Substitutions in a minibinder against the endoribonuclease YbeY

The target was YbeY from Desulfovibrionaceae, an endoribonuclease of a family involved in ribosomal RNA maturation. Its binding site was formed mainly by helices and loops, with aromatic and proline side chains lying among charged ones.

The target sequence, possibly a single domain of the protein, was: MSPLERFPQEQTDAPSDSGALRLNLSGGGLCWRLPFCRAELHRALSAMLRAAGSGPAELDLVLVRDAGMADYNLRYMGCHGPTNVLSFPIDEQIAGPEDEDVPVQLGSLVFSVDTLHRETLLYGQDPEEHCLRLLAHGLGHLVGYDHGPEMDELCSEMLSAAEAWLTAQ

The starting minibinder, 71 residues long, was: MTSLERYLLKQKMHLFVASVRAEYAEKLKGATKEEFIALLKEKGKGTPFGYFFENPEELDDFWENHIEAQQ

Predicted starting complex, target first:
Amino acid sequence: MSPLERFPQEQTDAPSDSGALRLNLSGGGLCWRLPFCRAELHRALSAMLRAAGSGPAELDLVLVRDAGMADYNLRYMGCHGPTNVLSFPIDEQIAGPEDEDVPVQLGSLVFSVDTLHRETLLYGQDPEEHCLRLLAHGLGHLVGYDHGPEMDELCSEMLSAAEAWLTAQ
Amino acid sequence: MTSLERYLLKQKMHLFVASVRAEYAEKLKGATKEEFIALLKEKGKGTPFGYFFENPEELDDFWENHIEAQQ
Repeated sequence: MSPLERFPQEQTDAPSDSGALRLNLSGGGLCWRLPFCRAELHRALSAMLRAAGSGPAELDLVLVRDAGMADYNLRYMGCHGPTNVLSFPIDEQIAGPEDEDVPVQLGSLVFSVDTLHRETLLYGQDPEEHCLRLLAHGLGHLVGYDHGPEMDELCSEMLSAAEAWLTAQ
Repeated sequence: MTSLERYLLKQKMHLFVASVRAEYAEKLKGATKEEFIALLKEKGKGTPFGYFFENPEELDDFWENHIEAQQ
């Protein structure tokens, strides 16, 4: 194993098989407020989708502050104030004739960096684990699950996969 | 460094960058991206911020999303 395999310039760490992810990041100027860099986010989300049994996928991740999240929450959920994550699945997800070759458009995750920070401090949580838990929850909604035991099990599997992938570097 | 310590330190990266820009303003006139990054690495040595400048993925992410947007 060469020393270069530990550095991010080795693009082989990104999934290149049926779990491949195209990650579109909006609000990237807020990424430094997360416990992960963009490459780590890509790897974590890819591991989660693989654990969920997803083939190639495309995902929009939209980073916002609390004010932006409150706007989303009011406009689309009719709720006041910010929340940690909102999922916006694409209603017309088309299963390609060969799921392995055509990315599935999952939709968007809107994620408040301020709410993550507040919850991390208020509840004494590990920021990496809390961030991954919120991402897993959001992805569960995008792949078609609602709250309940099946979602809880999927989130646990996605979280474990993401943690294993990140620590295997 | 713990996950929490790294996370909190990352929140302060903009302060570190701003201090380097202010202290070395004359040297940085006309400096290239590579020269600015090299200065950040030099001044980050021996500080906790050095971790971020030794990790290429962190550096690329920070440059694209924070430093470059300020120029």

All structures and outcomes here were predicted by a model, and none was measured. At the start, the binder's helix 1 lay against target Trp32 to Phe36, His117 and Asp126 to Glu128, while its helix 4 faced target Gly28, Cys37, Ala39, Glu40 and Arg43. Each design was made from the best so far, the incumbent, and compared with it.

The first design carried E57D. In helix 4, binder Glu57 had rested against target Ala39 and formed a salt bridge with Arg43. The design ranked about level with the incumbent and was not adopted. Asp57 kept both contacts, suggesting that a shorter acid could do the same job.

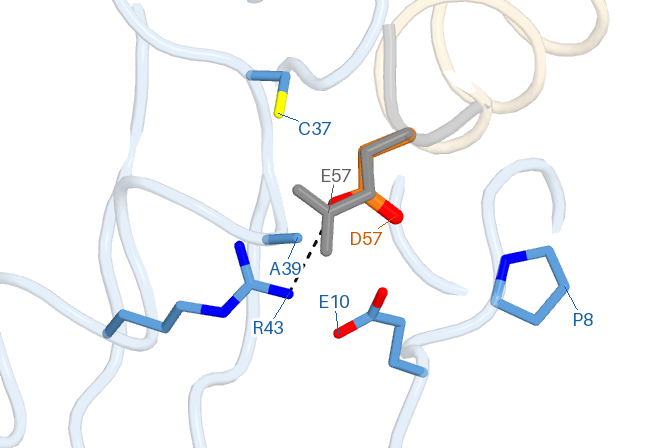
E57D is shown with the old side chain in gray, the new one in orange, and target residues including Cys37, Ala39 and Arg43 in blue. These views use one predicted model apiece and draw its polar contacts as dashes; a bond that most other predictions lack is treated as absent in the text.

The second design combined K10L and H14Y in helix 1. Both original residues had touched target Trp32, and Lys10 had also hydrogen-bonded to the target backbone at Leu34 and Phe36. Predicted binding was far weaker, and the model could not place the binder reliably. Leucine's side chain cannot donate hydrogen bonds, a plausible cause, although the bulkier tyrosine may have contributed.

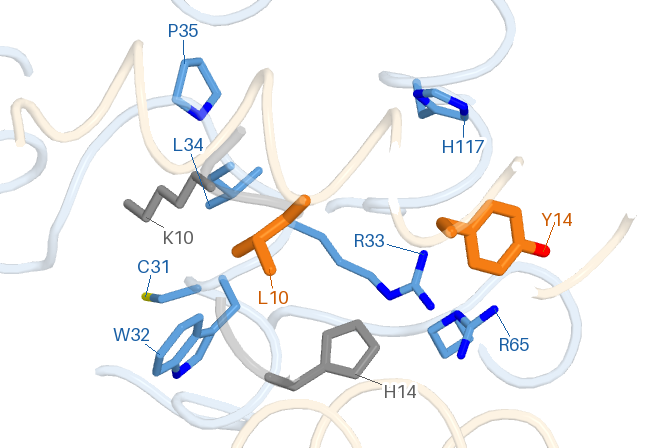
K10L and H14Y are shown with target residues including Trp32, Leu34 and Pro35.

Next came L4Q, at a leucine that had lain against target Pro127. This design scored below the incumbent. Its position on the target was uncertain, but a polar amide was probably a poorer partner for the nonpolar proline ring.

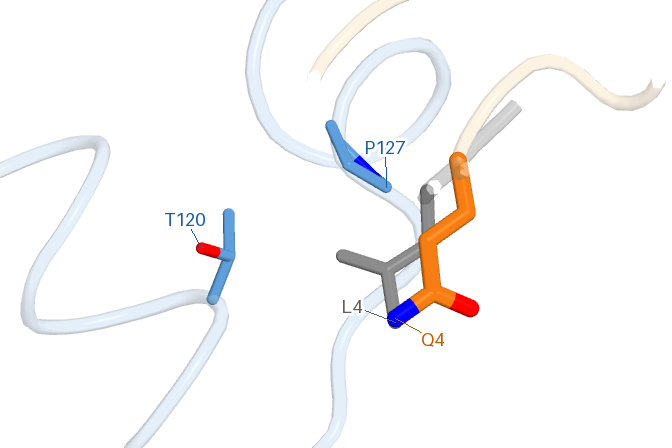
L4Q is shown beside target Thr120 and Pro127.

Q11E and P56D were made together. Binder Gln11 had touched target Arg33 and hydrogen-bonded to its backbone, whereas Pro56 had made no consistent contact. The pair ranked worse. Glu11 bonded to target His117 instead, while binder Tyr7 moved its own hydrogen bond from the side chain of His117 to the backbone and gained contact with Thr120. Asp56 stayed clear of the target. The glutamate may have competed with the tyrosine, though losing the proline could also have affected the binder's fold.

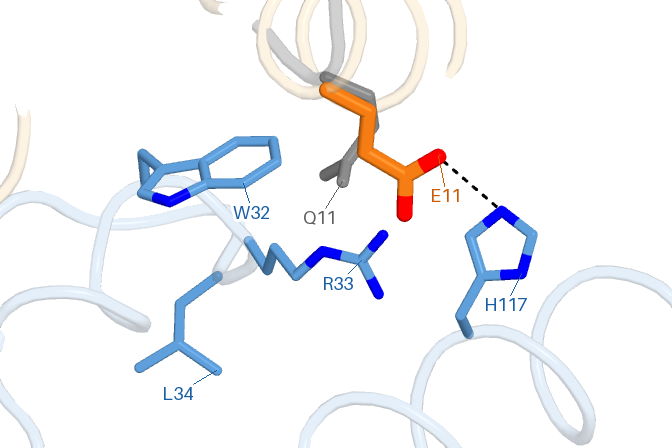
Q11E is shown with target Trp32, Arg33, Leu34 and His117.

The fifth design paired E57M with E58D. Binder Glu57 had engaged target Ala39 and Arg43, and binder Glu58 had sat near the like charge of target Glu40. By the model, this design was less likely to bind. The binder shifted, Met57 found no lasting partner, Asp58 only grazed target Cys37, and binder Asn65 left target Gly28. The changes seemed to give up a salt bridge without supplying a new attraction.

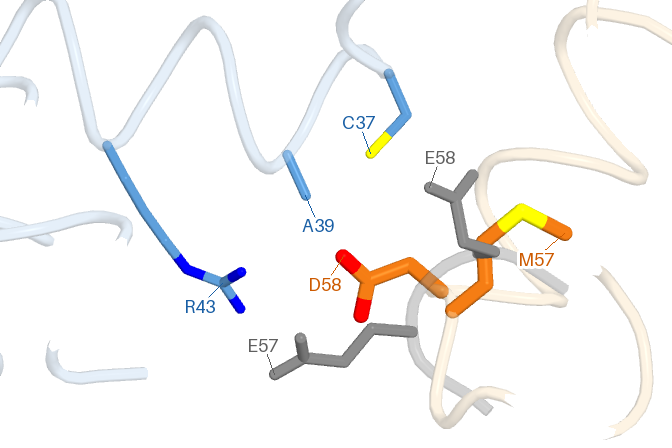
E57M and E58D are shown near target Cys37, Ala39 and Arg43, with the old binder superimposed on the new pose.

S3Y replaced a serine that had hydrogen-bonded to target Asp126 and touched Glu128. The design ranked far worse and had no dependable placement. A small hydroxyl-bearing residue may have suited this close approach, where tyrosine would hold its hydroxyl much farther out on a bulky ring.

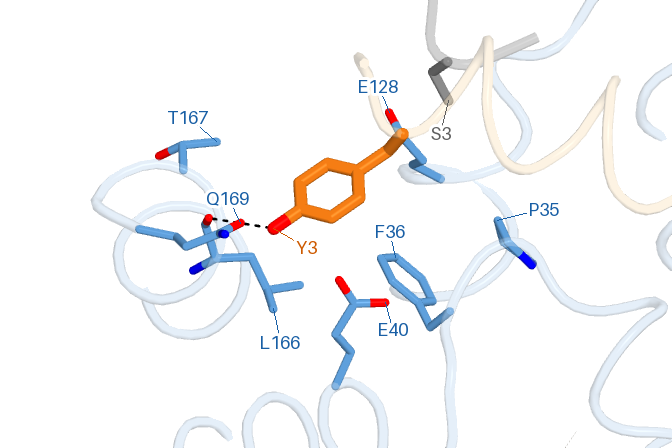
S3Y is shown with target residues including Pro35, Phe36 and Glu128.

The seventh design contained L8M and Q11I. Binder Leu8 had only brushed target His117, while Gln11 had bonded to the backbone of target Arg33. The result scored far below the incumbent, with no clear binding arrangement. Loss of the glutamine's hydrogen bond, also seen with Q11E, was one possible cause, but the effect of Met8 could not be separated.

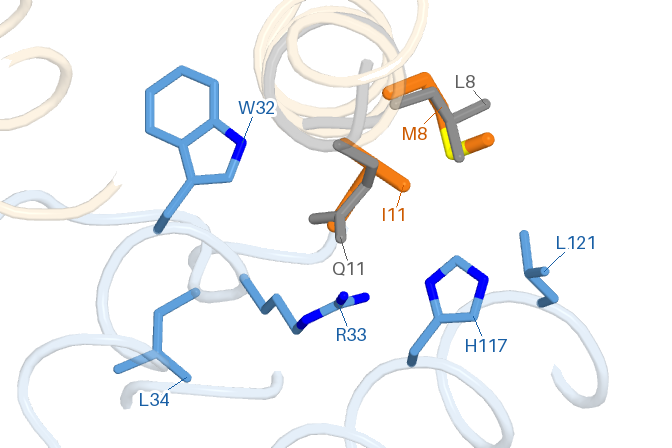
Q11I and L8M are shown with target residues including Arg33, His117 and Leu121.

R6N changed the arginine that had formed a salt bridge with target Glu128. This design was expected to be a far weaker binder, and its docking was uncertain. Asparagine, short and neutral, presumably could not replace the charge pair.

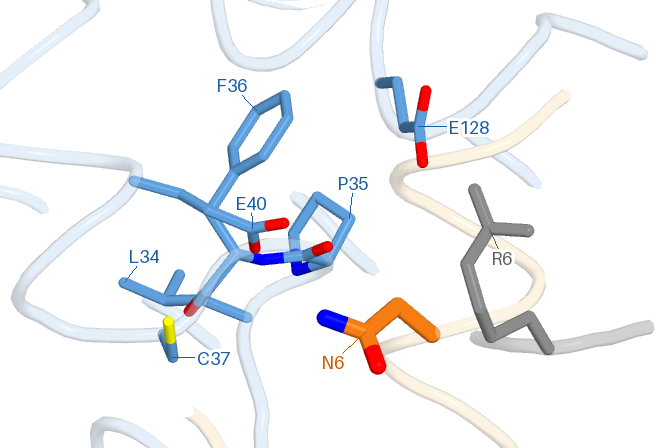
R6N is overlaid on the earlier design's pose, near target residues including Phe36, Glu40 and Glu128.

L4F and K10I followed, altering the leucine beside target Pro127 and the lysine that had touched target Trp32 and bonded to the nearby backbone. The design ranked far worse, and no trustworthy contacts emerged. Isoleucine, like leucine, lacks the lysine's hydrogen-bonding group, and phenylalanine may have been too large at position 4. Either could have been responsible, and the starting design remained the incumbent.

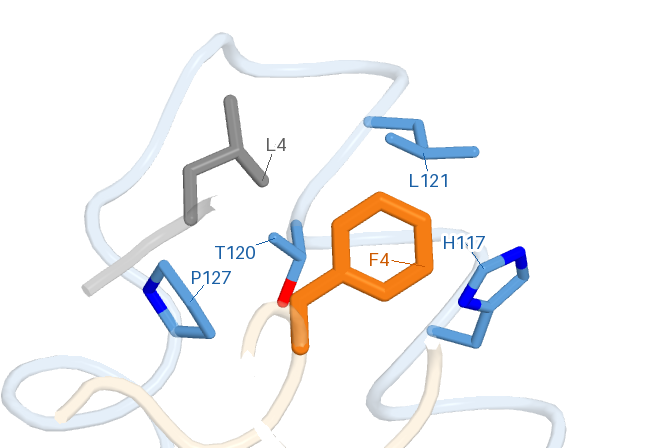
L4F is overlaid on the earlier design's pose, with target His117, Thr120, Leu121 and Pro127.

The tenth design joined E58K to N65T. Binder Glu58 had been close to target Glu40, and Asn65 had rested on target Gly28. It scored above the incumbent, and both substitutions were carried forward. Lys58 formed a salt bridge with Glu40, while Thr65 lightly touched target Gly29. As the binder shifted, its Tyr7 reached target Thr120, its Lys10 lost the bond to Phe36, and its Glu57 left Ala39 and Arg43. Turning repulsion into attraction was the likeliest benefit, although E58K was never tested alone.

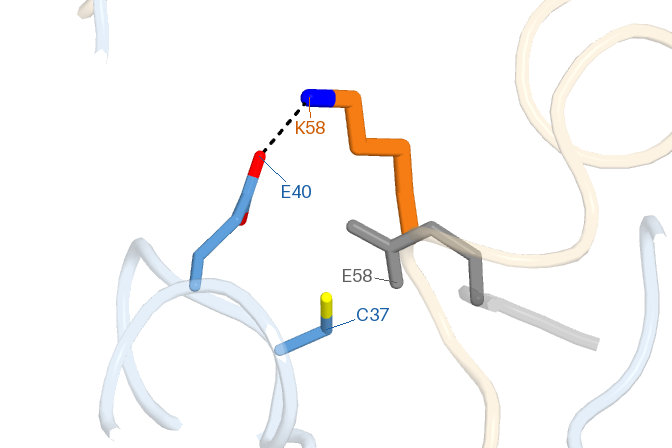
E58K is shown with target Cys37 and Glu40.

Y7R and E54Q were then introduced. Binder Tyr7 had nestled among target Leu34, Pro35, His117, Thr120 and Pro127 and hydrogen-bonded to His117; Glu54, in helix 3, had no regular target partner. Predicted binding was far weaker, and the model settled on no reliable complex. Flexible, charged arginine probably made a poor substitute for the ring in this largely nonpolar pocket, though a contribution from E54Q was not excluded.

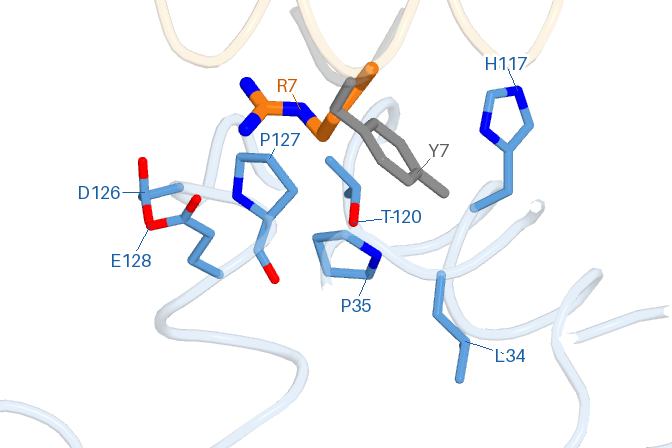
Y7R is overlaid on the earlier design's pose, among target residues including Pro35, His117 and Pro127.

The twelfth design carried F62L, at a helix 4 phenylalanine that had touched target Trp32 in the incumbent. It ranked far better and became the new incumbent. Leu62 itself made no consistent target contact, but the binder moved. Its Ser3 gained contact with target Pro127 and a hydrogen bond to the backbone of Glu128, and its Lys10 bonded to the backbone of Cys31. Meanwhile binder Gln11 left target Arg33, and binder His66 left Trp32. The benefit appeared to be indirect, with the smaller side chain perhaps letting helix 1 seat more favorably.

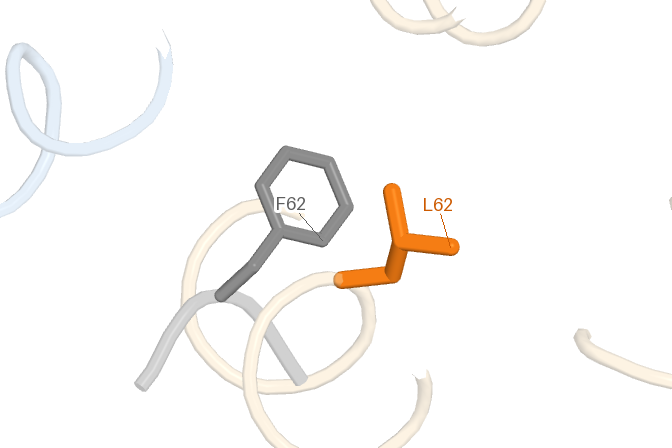
F62L is shown with the old binder superimposed on the new pose and no target residue near enough to draw.

Y7H altered the tyrosine that had bonded to target His117 and lain against it, Leu34, Pro35 and Pro127. The design scored far below the incumbent. His7 kept the leucine and proline contacts but lost His117, bonding to the backbone of target Arg33 instead. Binder Ser3 lost Pro127 and Lys10 lost Cys31, although binder Asp61 gained contact with target Arg38. The smaller ring apparently could not span the pocket as tyrosine had.

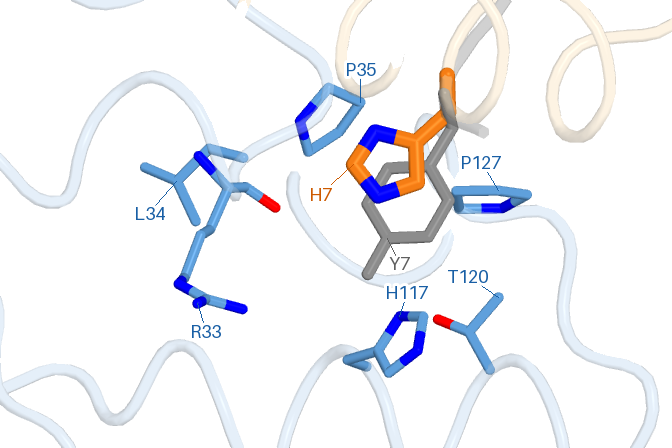
Y7H is shown with target residues including Arg33, Pro35, His117 and Pro127.

Another design combined Y7W, in the same pocket, with K10M. Binder Lys10 had touched target Trp32 and bonded to the backbone of Cys31, Leu34 and Phe36. This pair ranked worse and was set aside. Trp7 reached target Thr120 and Leu121 but left Leu34, and it hydrogen-bonded to the Arg33 backbone in place of His117. Met10 merely touched target Pro35. Elsewhere, binder Gln11 bonded to Arg33, Lys58 met Cys37, Glu57 approached the like charge of Glu40, and Glu68 left Gly28 and Gly29. The added nonpolar contact seemingly did not repay the lost hydrogen bonds, but neither substitution was isolated.

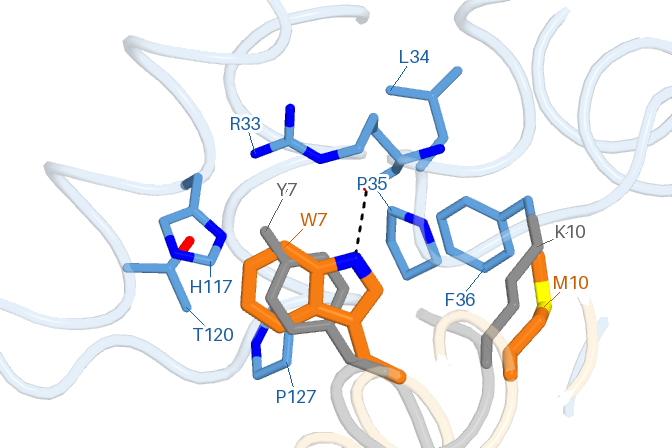
Y7W and K10M are shown with target residues including Arg33, Pro35, His117 and Thr120.

The fifteenth design brought together F16W and T65D. Binder Phe16 had made no persistent target contact, and Thr65 had just grazed target Arg38. By the model, the design was more likely to bind, and it took over as incumbent with both substitutions. Asp65 formed a salt bridge with Arg38. Binder Glu68 gave up its own bridge to that arginine and exchanged a hydrogen bond to target Gly29 for simple contact. The new charge pair was a reasonable explanation, although Trp16, still off the interface, could have acted through the fold.

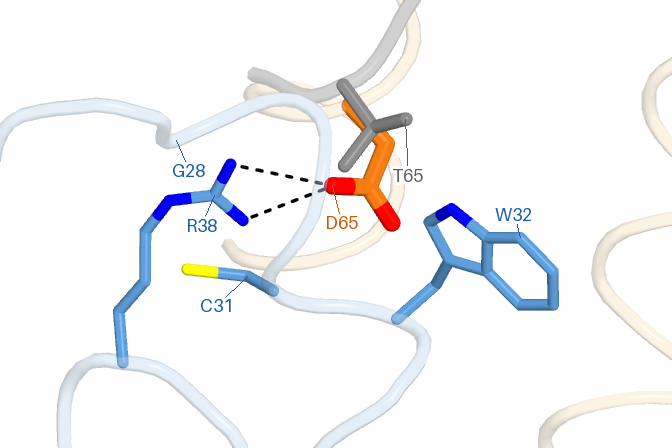
T65D is shown with target Gly28, Cys31, Trp32 and Arg38.

R6K was next paired with E64I. Binder Arg6 had bridged to target Glu128, while Glu64 had leaned on target Arg38 near the like charge of Glu10. Predicted binding was essentially unchanged, so the incumbent stayed. Lys6 preserved the salt bridge, which, set beside R6N, suggested that a long, positive side chain was what mattered. Ile64 still touched Arg38 and removed the repulsion. Binder Asp61, however, traded its backbone hydrogen bond to Arg38 for packing, and Glu68 left target Gly28 and Gly29, so gains and losses may have cancelled.

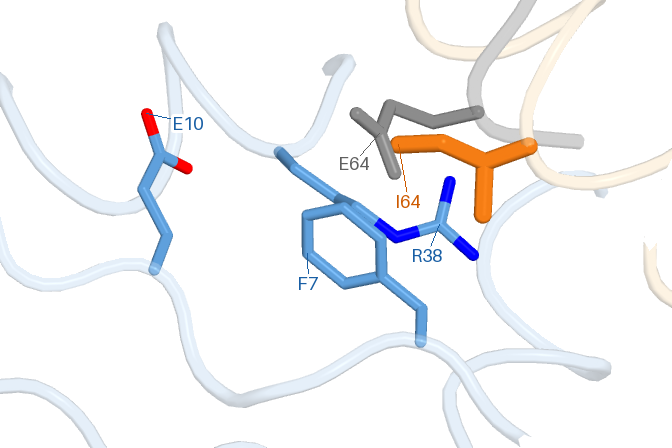
E64I is shown with target Phe7, Glu10 and Arg38.

D61R replaced an aspartate that had touched target Cys37 and held Arg38 through a salt bridge and hydrogen bonds. The design was expected to be a far weaker binder and could not be positioned with confidence. Reversing the charge probably set two arginines against each other.

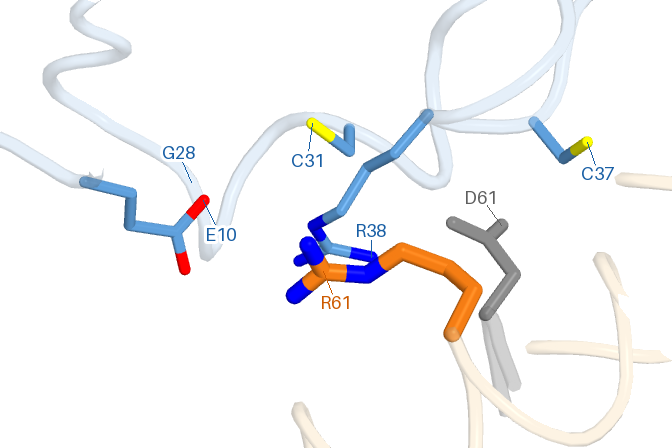
D61R is overlaid on the earlier design's pose, with target residues including Cys37 and Arg38.

The best design overall was therefore the fifteenth. It differed from the start by F16W, E58K, F62L and N65D, the last reached by way of threonine. It ranked far better than the starting design, and its interface was predicted with confidence, with binder Glu57 again meeting target Ala39 and Arg43.

Its sequence was: MTSLERYLLKQKMHLWVASVRAEYAEKLKGATKEEFIALLKEKGKGTPFGYFFENPEKLDDLWEDHIEAQQ

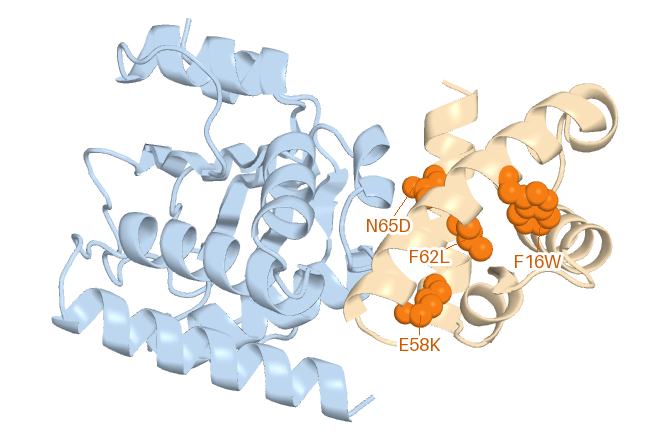
The final complex is shown with the target in pale blue, the binder in pale orange, and side chains that differ from the start as orange spheres.

On helix 1, the predictions favored keeping the original interface chemistry. That meant a small hydrogen-bonding residue at position 3 for target Asp126, leucine at 4 for Pro127, and arginine or lysine at 6 for Glu128. Tyrosine at 7 both filled the pocket and bonded to His117, lysine at 10 bonded to the target backbone, and Gln11 and His14 lay against target Trp32. Bulk at 3, a polar residue at 4, a short neutral one at 6 and histidine at 7 were each disfavored. So was every paired change that replaced Tyr7, Lys10 or Gln11.

On helix 4, the predictions favored charges complementary to the target: an acid at 57 for Arg43, lysine at 58 for Glu40, and acids at 61 and 65 for Arg38, with the evidence at 58 and 65 coming from paired substitutions. They argued against a positive charge at 61, and they strongly preferred leucine to phenylalanine at 62, apparently for the way it let the rest of the binder sit on the target.